A leucine on a helix, in a patch bordered by lysines and arginines, marks this binding site on the ribonuclease P protein component. The binder is a 69-residue miniprotein. All structures and binding outcomes here are computed estimates, and none has been measured.

Target: MIRETRLRRREDFQRVLSAGRSKSDSLLILKTAPGSTESSRIGIVTSKKLGCAVVRNRVRRRLREILRKAEIKNSIDAVFIARSSAASVPFAELEASACNLMKRVGLVSS

Starting binder: QSMEEVIEEARELVRRNGGDIDQYRDQFLDLGYLLVPLPPDKDRPDLVRVQIWDTETGKSVTVTVRKNQ

Each variant makes substitutions in the working design, the best binder so far, and is compared with it.

## Variant 1

What is the predicted effect of D41S and Q51M on binding?

Result: Neutral. Position 51, on the second strand, goes from grazing target S18 to packing against it, while loop position 41 has no lasting contact either way. Neither substitution is kept.

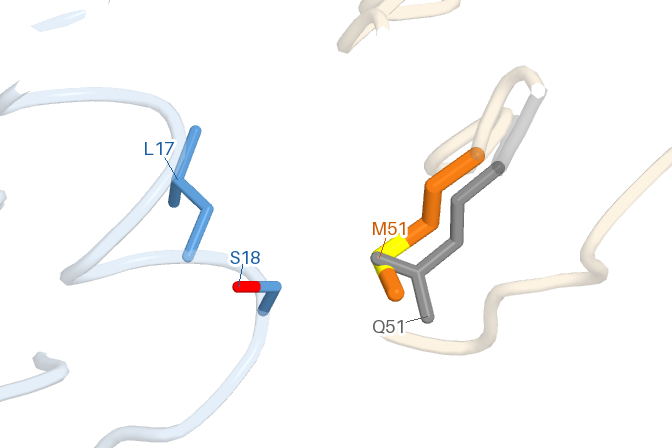
Q51M near target L17 and S18, with the old side chain gray, the new one orange and target residues blue. Here and below, any dashes link polar atoms that lie close in one sampled model; only those that persist from model to model count as bonds in the text.

## Variant 2

Do D30E and E56S compromise predicted recognition?

Result: Yes, although the variant cannot be placed reliably, so its contacts are unknown. In the working design, helix residue D30 forms a salt bridge with target K48. Loop residue E56 lies against target K49, R83 and S84 and hydrogen-bonds to the last two. Serine lacks its reach and charge, but either substitution could be responsible.

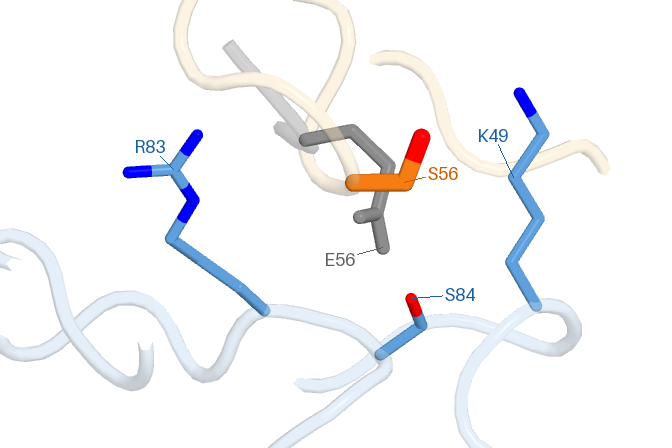
E56S with target K49, R83 and S84.

## Variant 3

Is D22S with E56L predicted to be better, worse or a tie?

Result: Worse, again with an uncertain pose. Helix residue D22 had paired with target R10. Removing two acids that face a basic surface plausibly costs electrostatic attraction.

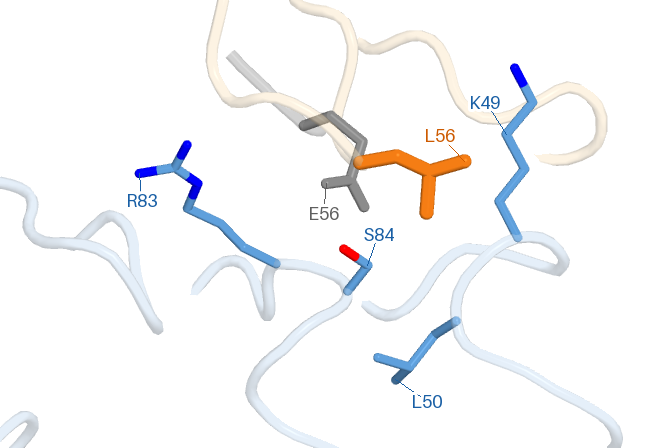
E56L with target K49, L50, R83 and S84.

## Variant 4

What effect is W53I expected to have on binding?

Result: Strongly positive. On the second strand, tryptophan touches target L17 and K31. Isoleucine keeps only L17, and binder L34 gains contact with target I81. A compact, strand-favoring side chain may let the hydrophobic surfaces fit more closely. W53I enters the working design.

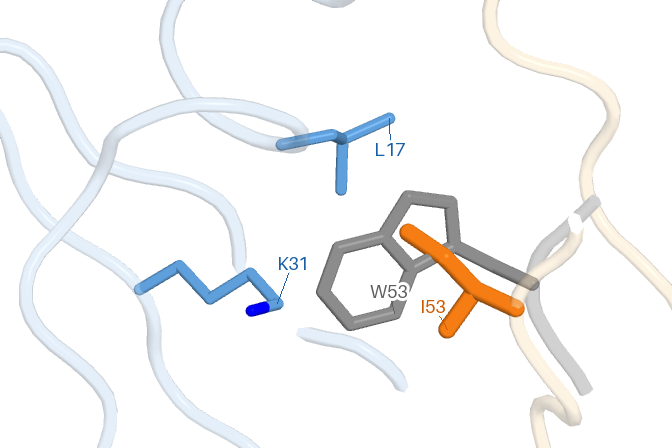
W53I with target L17 and K31.

## Variant 5

Do R25S and S60E compromise modelled recognition?

Result: No, recognition improves. Helix residue R25 had pressed against the like-charged target R10, and serine withdraws from it. On the third strand, previously uninvolved position 60 forms a salt bridge with target K31. Binder D22 also gains a hydrogen bond to target Q14. Both substitutions suit a positive surface and are carried forward, their separate contributions unknown.

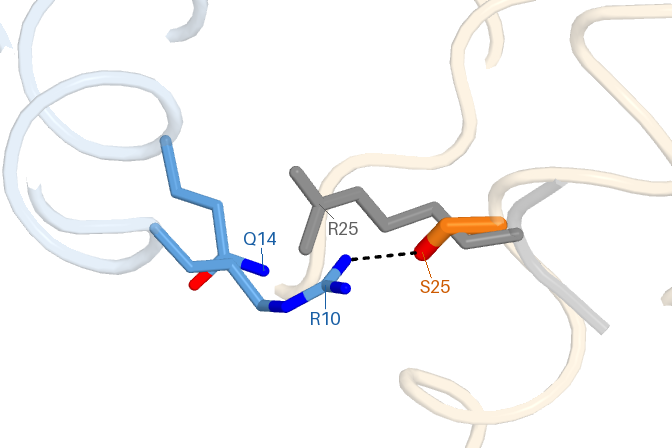
R25S with target R10 and Q14.

## Variant 6

How does L29M with D54M fare in prediction: better, worse or a tie?

Result: Far worse. At helix position 29, methionine keeps leucine's contact with target S47 and adds V45. Strand position 54 still only grazes target I29, and binder T55 gains a hydrogen bond to target S47. These contacts do not explain the loss.

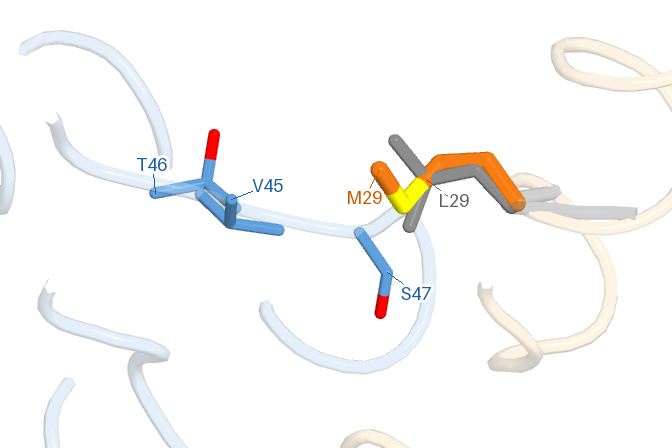
L29M with target V45, T46 and S47.

## Variant 7

What does L31K do to predicted binding?

Result: Its effect is neutral. Both side chains at this helix position only brush target K49, perhaps too lightly for the added charge to matter. The binder retains L31.

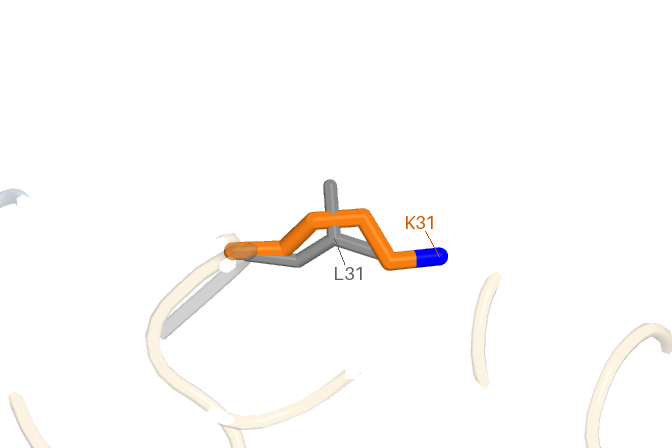
L31K, with no target residue close enough to draw.

## Variant 8

Is D26S expected to compromise recognition?

Result: No, recognition is essentially unaffected. Neither residue at this helix position engages the target steadily, which suggests that an acid's placement matters more than its mere presence. D26 stays.

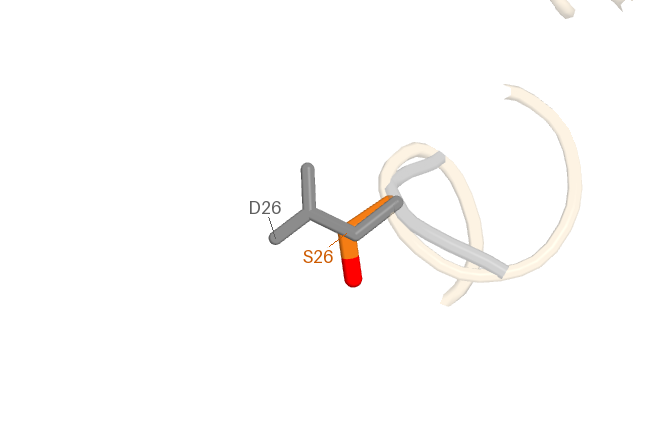
D26S, with no target residue near enough to show.

## Variant 9

Are P37N and I53M together predicted to be better, worse or a tie?

Result: Far worse. On the first strand, asparagine loosens proline's contact with target Q14. M53 leaves target L17 for K31 and I81, while binder Q51 gains a hydrogen bond to the backbone of target L17. Lost packing on that leucine is a plausible cause, though I53M is not tested alone.

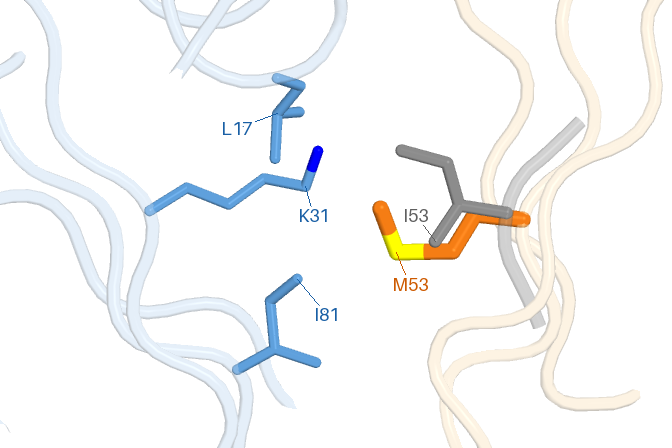
I53M with target L17, K31 and I81.

## Variant 10

What is the computed effect of D30E and V36T on binding?

Result: Negative. E30 preserves the salt bridge with target K48. On the first strand, valine touches target Q14 and L17, but threonine keeps only Q14. Binder Q51 again bonds to the backbone of target L17. A hydroxyl probably suits the leucine less than a methyl does, but D30E appears in two losing variants and may contribute.

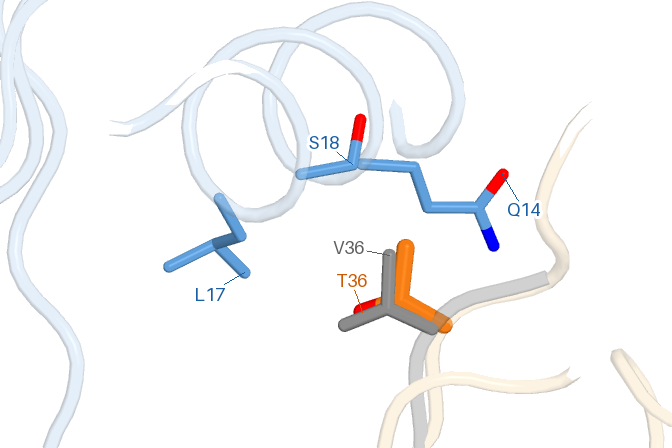
V36T with target Q14, L17 and S18.

## Variant 11

Does L34I compromise predicted recognition?

Result: No, recognition is about the same. Both isomers reach from the first strand to target L17, V45 and I81, so this hydrophobic patch appears to accept either branching pattern. L34 remains.

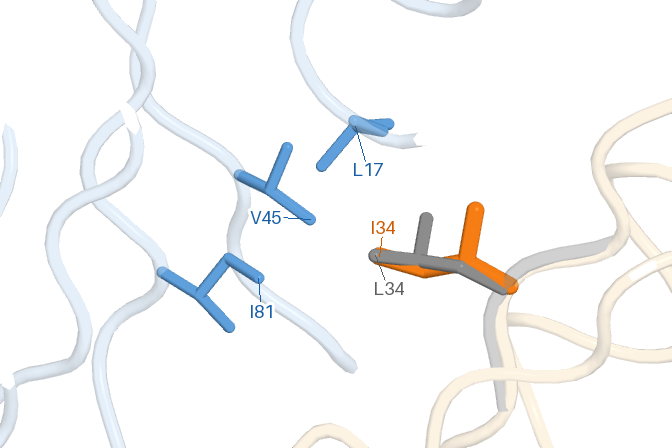
L34I with target L17, V45 and I81.

## Variant 12

Is the prediction for S25Q with L34M better, worse or a tie?

Result: Far worse. Q25 grazes target Q14, where serine had no steady contact. M34 holds target L17 and V45 but loses I81. An unbranched chain may fill this patch less well than leucine or isoleucine, although S25Q could share the blame.

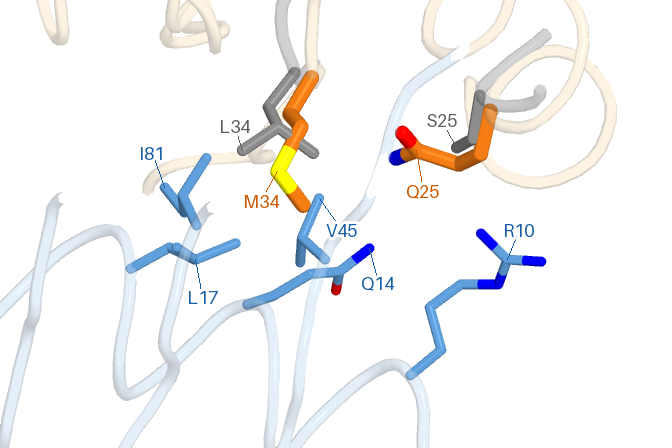
L34M and S25Q with target R10, Q14, L17, V45 and I81.

## Variant 13

What effect do I53L and E56T have on modelled binding?

Result: Strongly negative. The binder shifts, and L53 meets target I29 instead of L17. T56 keeps the backbone hydrogen bond to target R83 but loses glutamate's contacts with K49 and S84. Binder L34 also leaves target L17, and binder V36 leaves target Q14. With so much rearranged, neither substitution can be singled out.

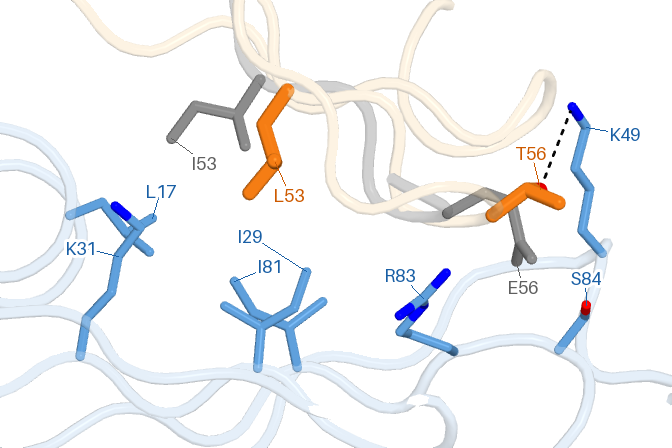
E56T and I53L with target L17, I29, K31, K49, I81, R83 and S84.

## Variant 14

Does E56K compromise recognition in the prediction?

Result: Yes, severely. Lysine keeps the backbone bond to target R83 but loses K49 and S84, and binder I53 separates from target L17. New contacts from binder L38 to target S18 and binder T57 to target R83 do not compensate. This lone substitution isolates E56, whose carboxylate likely matters both for bonding to target S84 and for complementing the nearby positive charges.

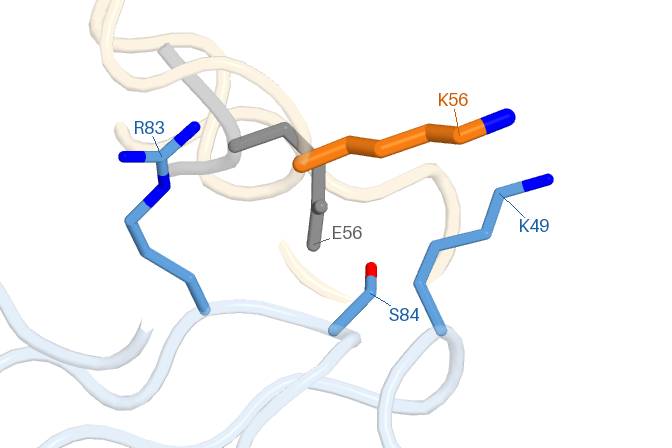
E56K with target K49, R83 and S84.

## Variant 15

Is L29I with E60F expected to be better, worse or a tie?

Result: Far worse, with no dependable pose from which to read contacts. Phenylalanine cannot replace E60's salt bridge to target K31. Isoleucine may also suit the helix beside target S47 less well than leucine.

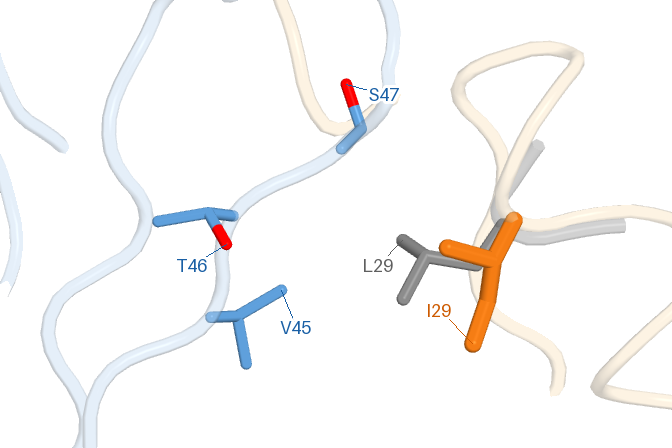
L29I laid onto the earlier design's pose, with target V45, T46 and S47.

## Variant 16

What is the predicted effect of P37I and E56K on binding?

Result: Strongly negative. I37 trades packing on target Q14 for a backbone hydrogen bond, and K56 again loses target K49 and S84. Binder L38, T55 and T57 gain contacts, while binder D22 and V36 lose target Q14 and binder L34 loses target V45. E56K alone causes a large loss, so P37I need not be harmful.

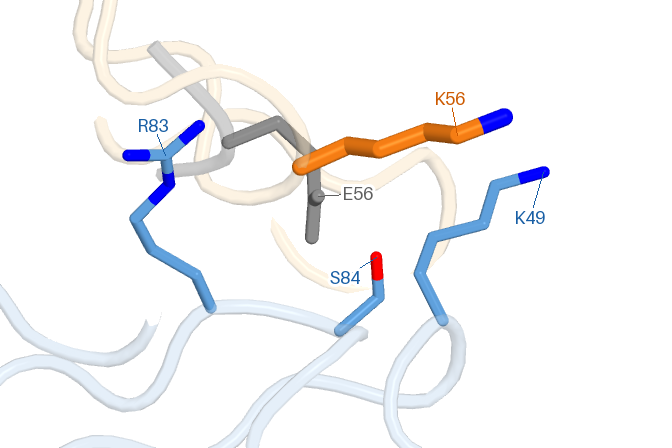
E56K with target K49, R83 and S84.

## Variant 17

Do P37F and D54E compromise computed recognition?

Result: No, recognition is largely unchanged. F37 replaces proline's packing on target Q14 with a backbone hydrogen bond, and E54 loses a faint contact with target I29. Binder L35 gains a backbone bond to target Q14 as binder D22 loses its own bond there, so the exchanges may cancel. Neither substitution is kept.

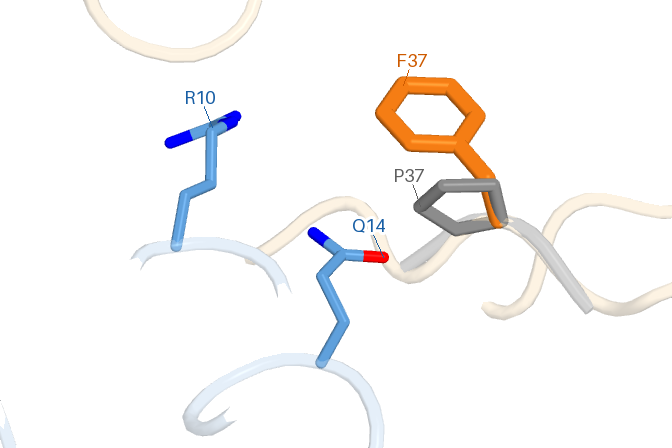
P37F with target R10 and Q14.

## The resulting design

The best design overall is variant 5, carrying R25S, W53I and S60E. It is predicted to bind far better than the starting binder, with a confidently modelled interface.

Final binder: QSMEEVIEEARELVRRNGGDIDQYSDQFLDLGYLLVPLPPDKDRPDLVRVQIIDTETGKEVTVTVRKNQ

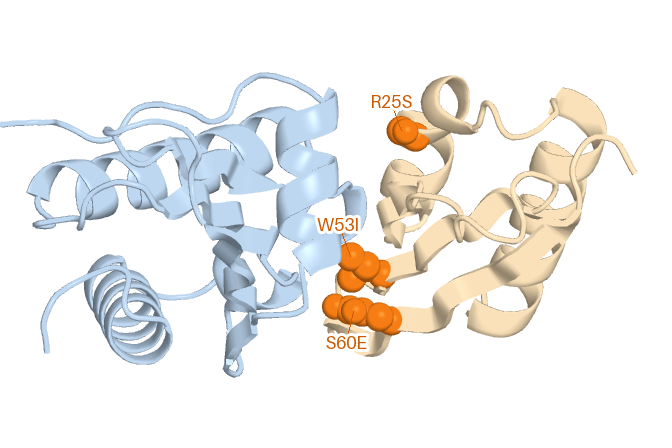
The whole final complex, with the target pale blue, the binder pale orange and side chains that differ from the start as orange spheres.

## What this target wants

The predictions favor branched hydrophobic side chains against target L17, V45 and I81. That means leucine or isoleucine at binder position 34, valine at 36, and isoleucine rather than tryptophan at 53. Binder L29 and T55 extend the packing to target S47 and I81.

Around this center, they favor well-placed acids. The clearest is binder E56, beside target K49, R83 and S84. Binder D30 pairs with target K48, binder E60 with target K31, and binder D22 meets target R10 and Q14, though none of these three is tested alone. Binder positions 26 and 31 tolerate the changes tried, as do 37, 41, 51 and 54 in some pairings.

The predictions argue against positive charge at binder position 56, and probably at 25. With less certainty, since they come in paired substitutions, they also disfavor methionine at 29, 34 or 53, leucine at 53 and threonine at 36. Added contacts alone do not promise better predicted binding.